# Reshaping a nanobody against an Aha1-like domain

A tyrosine on one of the target's loops sat at the edge of our binding site, beside a helix dotted with glycines. That target was the Activator of Hsp90 ATPase homologue 1/2-like C-terminal domain-containing protein from Actinomycetes, and the binder was a nanobody. All structures here were computed, and each effect rests on a prediction model's rating of the interface, not on measurement.

Target sequence: MTAEQNRNRHLSAVPRDESESNPLDDAVMAEVTVRCPAPETFALFLDALADWWPLKDYSMAPGEVVDVEVDRRPGGAITEIRRDGSRARWGTLLTWEPPHRFAMDWHVTPGLEQTVITVTFKAVSPQVTKVSLVHSGWQGIDPARLGMQLGYTQGWTAILRCFTRSLESED

Starting nanobody: QVQLQESGGGLVQAGGSLRLSCAASGSTLSFDYYTWYRQAPGKQREWVATMTSDGTTRYASSVEGRFTLSRDNAKNTVYLQMNSLKPEDTAVYYCNLGAFMTEYWGQGTQVTVSS

Predicted structure:
Amino acid sequence: MTAEQNRNRHLSAVPRDESESNPLDDAVMAEVTVRCPAPETFALFLDALADWWPLKDYSMAPGEVVDVEVDRRPGGAITEIRRDGSRARWGTLLTWEPPHRFAMDWHVTPGLEQTVITVTFKAVSPQVTKVSLVHSGWQGIDPARLGMQLGYTQGWTAILRCFTRSLESED
Amino acid sequence: QVQLQESGGGLVQAGGSLRLSCAASGSTLSFDYYTWYRQAPGKQREWVATMTSDGTTRYASSVEGRFTLSRDNAKNTVYLQMNSLKPEDTAVYYCNLGAFMTEYWGQGTQVTVSS
């Protein structure tokens, strides 16, 4: 077990800082509804991740990422792969419950390693799925990151819209 | 490479006003957020104000009603208008801009409010 993986085991236990002036929201939330059955939506979200995710602008090496690999199991890594063959880990799967939900920690932004992304896929009808993303664990984050939390609200919405558009173009 | 340059700091008497500027250069990249922080000697850096790309603003309770964020997209510059300044506002003010997974910091500008 690496030192990085060992540190990830302790992320949720950090006591809240006692600053009262500008409390962070505990979670950032975004959702979209798509015309696709829930099991298929789950599969496409992950199978086509490298195709629909806006890698040019939203990655650890913008402009250099050519693929994203998902090791589909608890403890499996989500890894960006660059043109030069180098790799960087976005996070590790904490929950793997296909076709309903998965969760991962978030190592893309330094200092947010204790936060968790949970994505759920709920059938509204047989042909319509609500995809909900919750980025939680902010209560232990340094208050100097409040600006970044507000920016994540915009960013997750934009990313999920890219997923919605990818399904429309494949009709 | 993006570089941030703060300006507009200085010495002012209590009750006075200053306008800080943060100009971004080296890229035409749009930012998702525009933030000011401050740090007084011997204290932790504290959040002052943030504007998101949709123009929504939020302020720390200690400055709300006295400070106003604005930006000029053509100049790629964000401003912090500081009115009714108090000695407690004395600090180095830092500009922080970012796009989702990336962030940039300026070198800071000193604001000193004399009683």

Numbering is sequential along each chain, with no antibody scheme. Each step altered the current lead, initially this nanobody.

## Tyr33Lys/Phe100Trp

We begin with two binder aromatics. Tyr33 in CDR1 lay against target Gly147, Met148 and Gly151, and Phe100 in CDR3 against Tyr58, Tyr152, Gly155, Trp156 and Ile159. The modelled interface deteriorated sharply, leaving no reliable pose. Either the new charge or the added bulk could have been responsible.

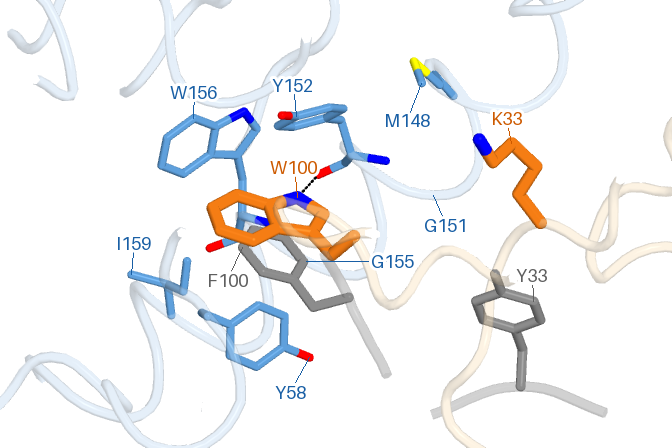
Tyr33Lys/Phe100Trp near target Tyr58, Met148 and Tyr152, with old side chains gray, new ones orange and target residues blue. Each close-up shows one of several predicted models, with close polar atoms joined by dashes; the description keeps to bonds found in a majority of the models.

## Asp54Tyr

In CDR2, Asp54 hydrogen-bonded to target Gln154. Predicted binding hardly changed. Tyrosine rested against the same glutamine, so packing may have compensated for the lost bond.

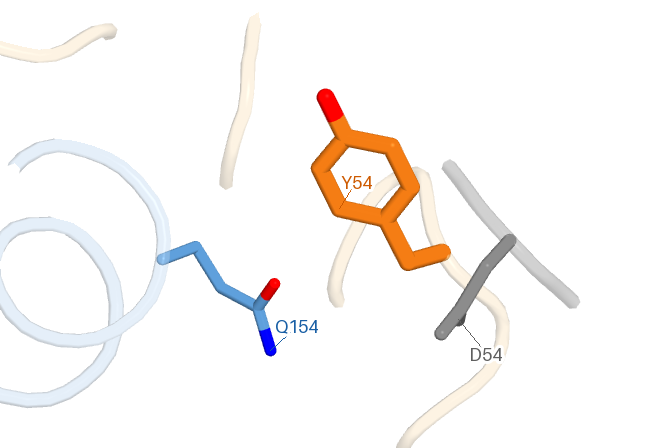
Asp54Tyr beside target Gln154.

## Thr52Pro/Phe100Arg

Thr52 in CDR2 touched target Leu150 and Gln154, while Phe100 sat among the target's aromatics. Together these swaps were predicted to weaken binding. Proline only grazed threonine's partners, and arginine contacted Asp57 and Tyr58 while giving up the helix. Either loss might explain it.

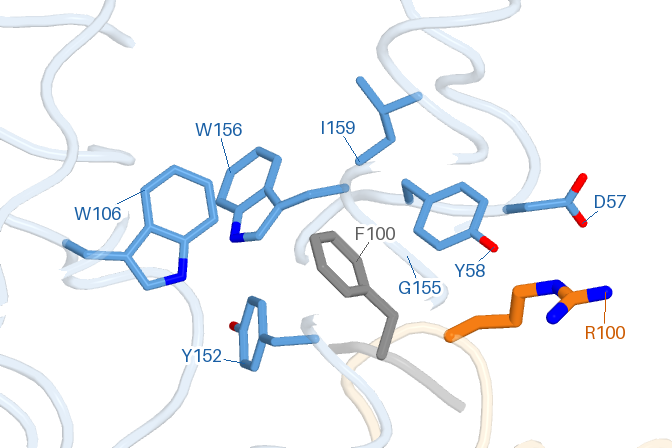
Phe100Arg with target Asp57, Tyr58 and Tyr152.

## Thr35Asn/Phe100Arg

Here the Phe100 swap was paired with one at CDR1's Thr35, which just brushed target Gly147. The modelled interface deteriorated. Asn35 settled against Gly147 and Arg100 formed a salt bridge with target Asp57, but those gains apparently did not repay the helix contacts lost at position 100.

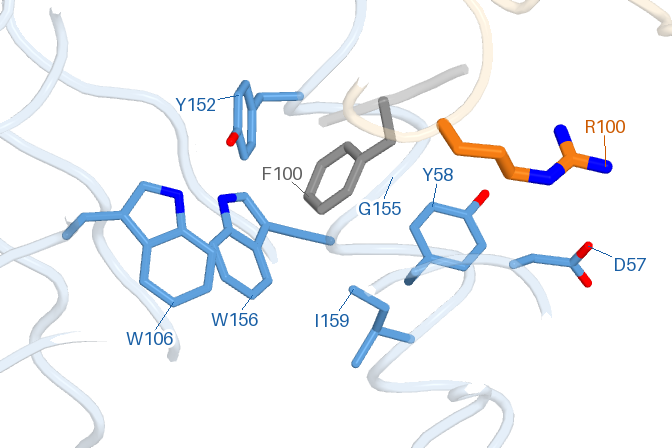
Phe100Arg among target Asp57, Tyr58 and Trp156.

## Tyr33Ile

Binder Tyr33, covering target Gly147, Met148 and Gly151, was next changed alone. Predicted binding weakened. Isoleucine reached only Gly151, and the nanobody shifted. Glycines leave a helix backbone exposed, and a flat ring probably covers that surface better than a branched side chain.

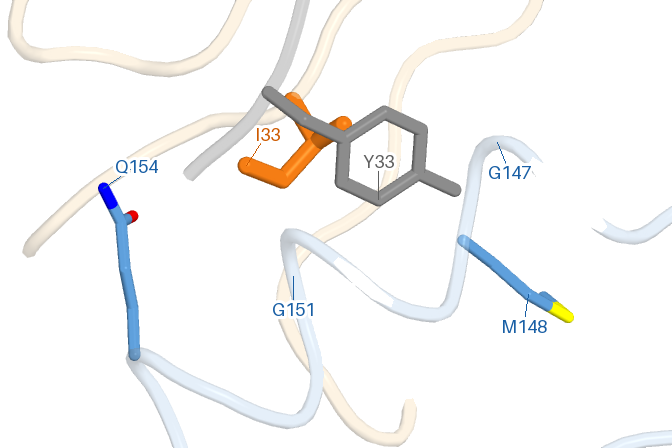
Tyr33Ile facing target Gly147, Met148 and Gly151.

## Asp32Glu

Asp32 in CDR1 made only glancing contact with target Tyr58. Lengthening it left the modelled interface about as good as before. Glutamate both touched and hydrogen-bonded to that tyrosine, so the contacts do not explain the lack of gain.

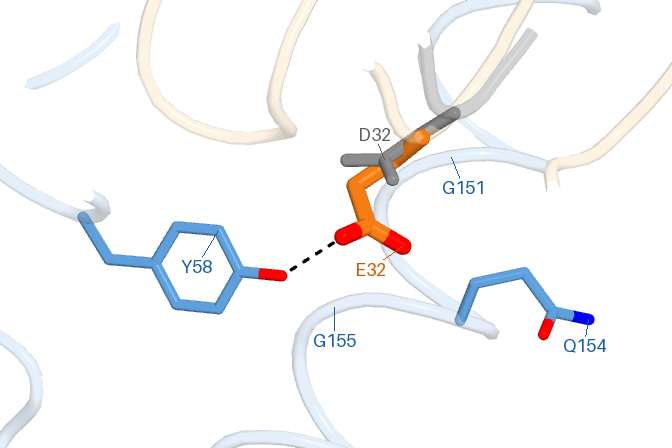
Asp32Glu near target Tyr58 and Gln154.

## Tyr59Arg

The binder's Tyr59, in CDR2, had no consistent partner on the target. This swap was neutral for predicted binding. Although the pose moved, arginine found no partner either, which may be why it mattered little.

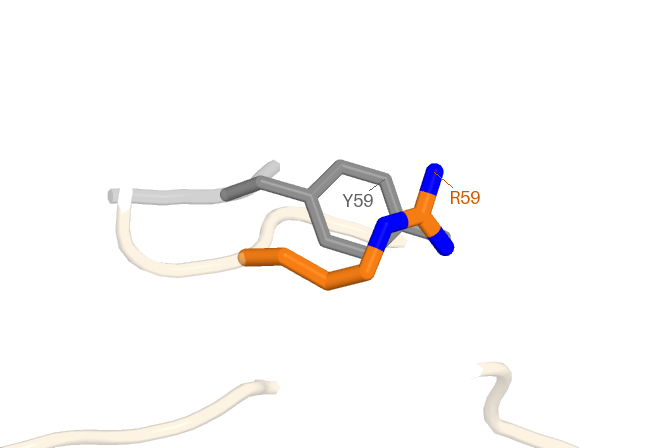
Tyr59Arg, with no target residue near enough to draw.

## Glu103Lys

In CDR3, Glu103 formed a salt bridge with target Arg145 and leaned on Met148. Reversing its charge was predicted to weaken binding severely. No dependable pose emerged, plausibly because the bridge was gone and two positive groups would have faced each other.

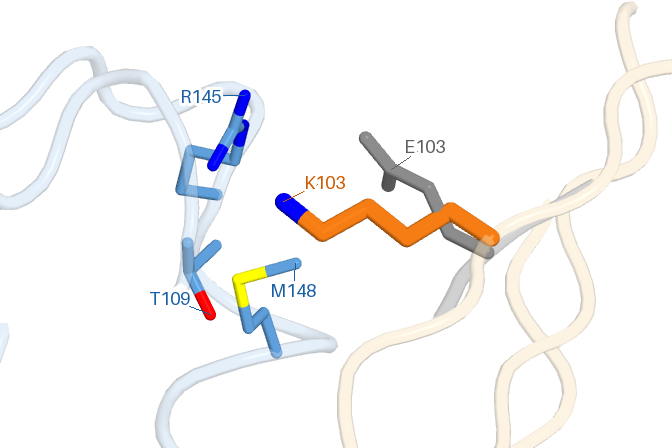
Glu103Lys laid onto the earlier pose, near target Arg145 and Met148.

## Phe100Asn

Now consider Phe100 alone, its ring against target Tyr58, Tyr152, Gly155, Trp156 and Ile159. With asparagine, the modelled interface improved greatly, and this became the current lead. Asn100 kept Tyr58, Tyr152 and Gly155 and added a backbone hydrogen bond with Tyr152. Binder Asp32 also gained contact with target Gly151 and Gln154, and Asp54 with Gln154. The smaller side chain may have let the loops seat more closely.

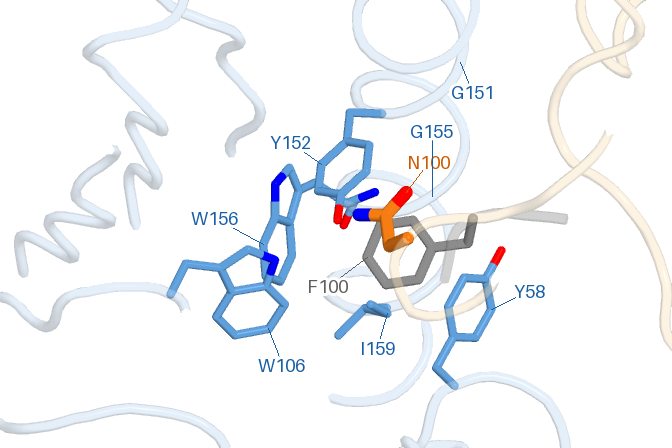
Phe100Asn among target Tyr58, Tyr152, Gly155 and Trp156.

## Asp32Asn/Tyr59His

Binder Asp32 now hydrogen-bonded to target Tyr58 and touched Gly151 and Gln154, while binder Tyr59 remained unengaged. Changing both made little difference to predicted binding. Asn32 lost Gln154 but kept the hydrogen bond, which apparently needed no charge. His59 made no lasting contact.

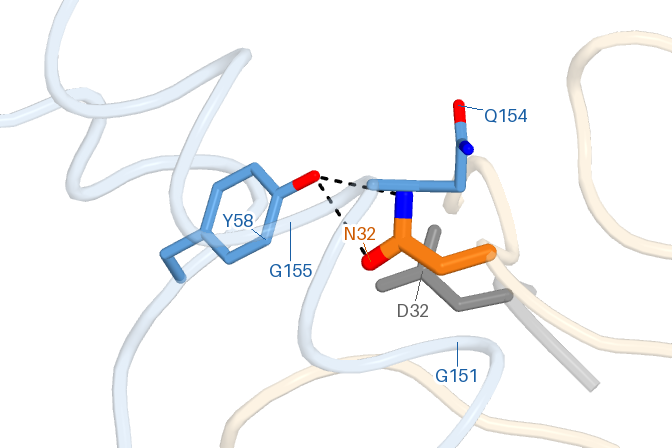
Asp32Asn beside target Tyr58, Gly151 and Gln154.

## Glu103Leu

What about a hydrocarbon for binder Glu103, the partner of target Arg145 and Met148? The modelled interface deteriorated badly, with no trustworthy pose. Leucine brings no repelling charge, so losing the salt bridge may have been enough.

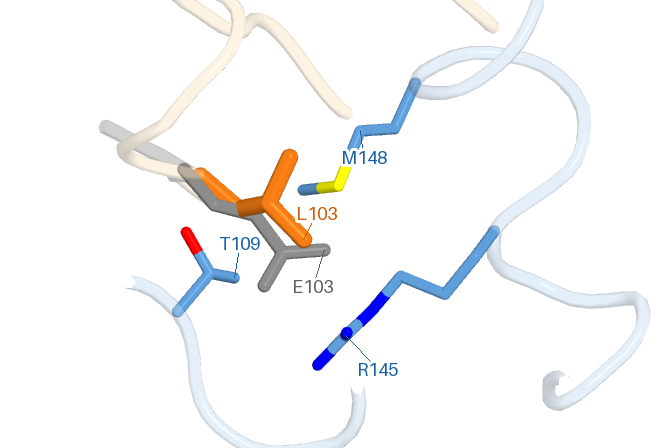
Glu103Leu laid onto the earlier pose, beside target Arg145 and Met148.

## Glu103Tyr

Tyrosine put a ring and a hydroxyl where the binder's glutamate met target Arg145 and Met148. Predicted binding fell steeply, and the nanobody could not be placed with confidence. A neutral hydroxyl seemed a poor substitute for a carboxylate.

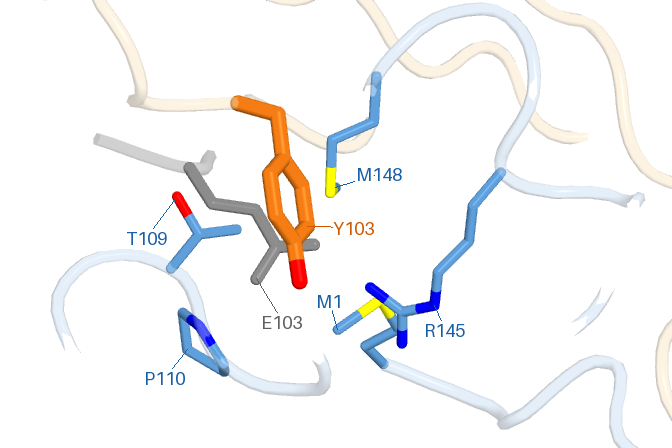
Glu103Tyr near target Thr109, Arg145 and Met148.

## Glu103Trp

Tryptophan offered a broader ring in place of the same acid, against target Arg145 and Met148. This was predicted to weaken binding greatly, again without a credible pose. Aromatic rings can stack on arginine, but all four replacements pointed to a need for negative charge.

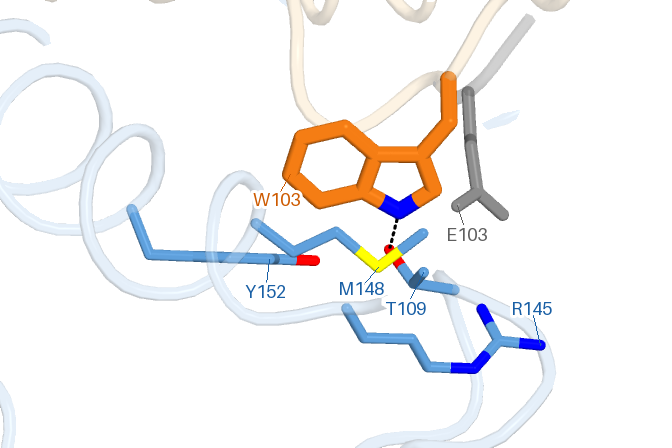
Glu103Trp with target Arg145, Met148 and Tyr152.

## Thr50Ile

Thr50 in CDR2 rested on target Gly147 and Leu150. With isoleucine, the modelled interface deteriorated markedly. Ile50 touched Leu146 and Leu150 but left Gly147, the pose moved, and binder Asp32 lost target Tyr58 and Gly151. The displacement probably cost more than the hydrophobic contact returned.

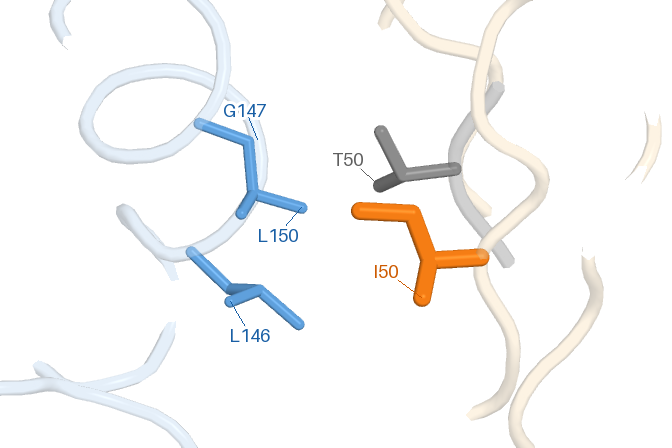
Thr50Ile against target Leu146, Gly147 and Leu150.

## Thr50Ser

Serine removed a methyl from that binder threonine over target Gly147 and Leu150. Predicted binding weakened. Ser50 only skimmed Leu146 and Leu150, and the nanobody shifted, gaining target Pro23 but losing the same Asp32 contacts. Serine was perhaps too small to support the original pose.

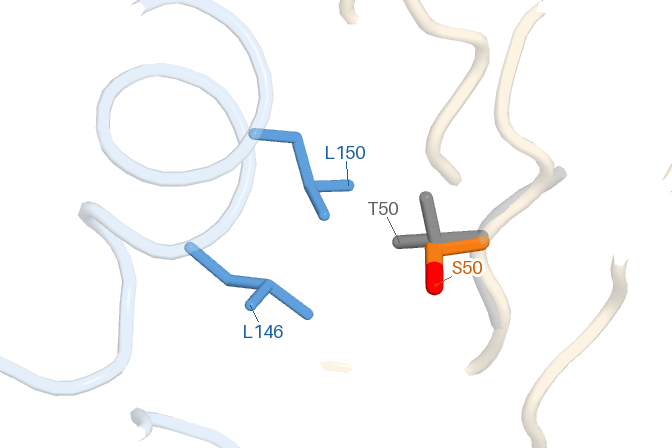
Thr50Ser near target Leu146 and Leu150, with the old binder laid onto the new pose.

## Ala99Asn/Met101Leu

Back in CDR3, Ala99 lightly touched target Tyr58 and Tyr152, and Met101 nestled among Tyr58, Ser59, Trp90, Trp106 and Val108. The pair was predicted to strengthen binding and joined Asn100 in the current lead. In a shifted pose, Asn99 hydrogen-bonded to the backbone of target Asp57 and lay against Tyr58, while Leu101 kept methionine's partners and added Trp53. Either the polar bond or a better-filled pocket could have helped.

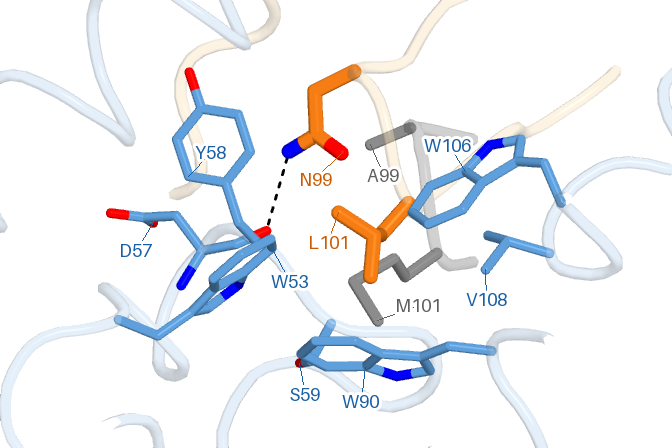
Ala99Asn/Met101Leu with target Trp53, Asp57, Tyr58 and Trp106.

## Thr50Phe

Binder Thr50, still on target Gly147 and Leu150, next became aromatic. The modelled interface improved, and the swap was carried forward. Phe50 spanned Leu146, Gly147 and Leu150. Elsewhere, backbone hydrogen bonds appeared between binder Ser61 and target Glu20, and between binder Asn100 and target Trp106. Unlike isoleucine or serine, the ring kept Gly147 while covering both leucines, suggesting that shape mattered, though the altered CDR3 may also have accommodated it.

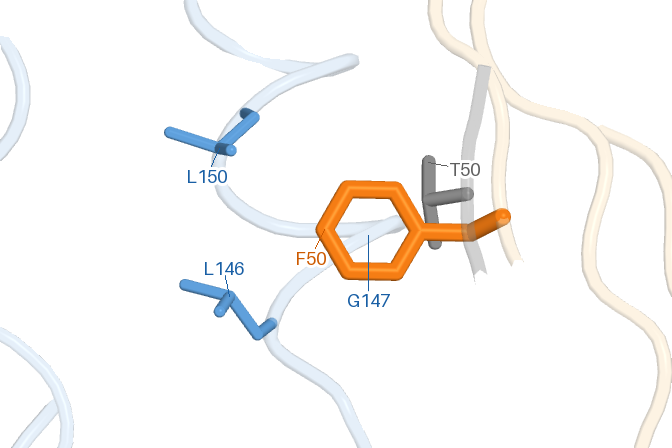
Thr50Phe over target Leu146, Gly147 and Leu150.

## Leu29Ile

Leu29 in CDR1 touched target Asp57 and Pro62. Predicted binding held about level, so leucine stayed. Isoleucine kept only Pro62, but binder Ser30 picked up Asp57, perhaps offsetting the loss.

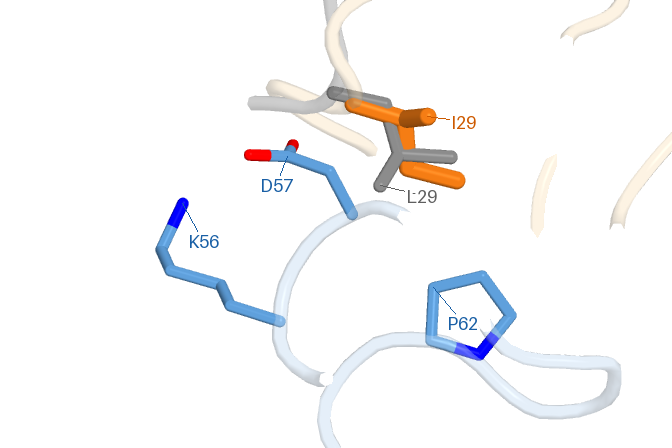
Leu29Ile near target Lys56, Asp57 and Pro62.

## What this target wants

The best design carried Thr50Phe/Ala99Asn/Phe100Asn/Met101Leu. Its interface was confidently modelled, and its predicted binding was far stronger than at the start.

Final nanobody: QVQLQESGGGLVQAGGSLRLSCAASGSTLSFDYYTWYRQAPGKQREWVAFMTSDGTTRYASSVEGRFTLSRDNAKNTVYLQMNSLKPEDTAVYYCNLGNNLTEYWGQGTQVTVSS

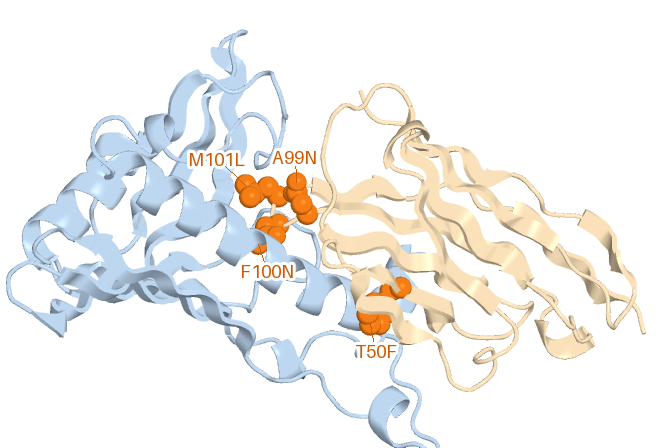
The final complex, with the target pale blue, the binder pale orange and the changed side chains as orange spheres.

The predictions favor an acid at binder position 103, facing target Arg145, and flat aromatics along the target helix: Tyr33 over Gly147, Met148 and Gly151, and Phe50 over Leu146, Gly147 and Leu150. At position 100 they favor a compact, polar asparagine beside target Tyr152. They also favor Asn99, bonded to the target's Asp57 backbone, with hydrophobic Leu101 in the tryptophan-lined pocket, although those two were tested only together.

Binder positions 29, 32, 54 and 59 tolerated the swaps tried. The predictions argue against removing the charge at 103, placing isoleucine at 33, or using isoleucine or serine at 50. Arginine and tryptophan at 100 also looked unpromising, though neither was tested alone.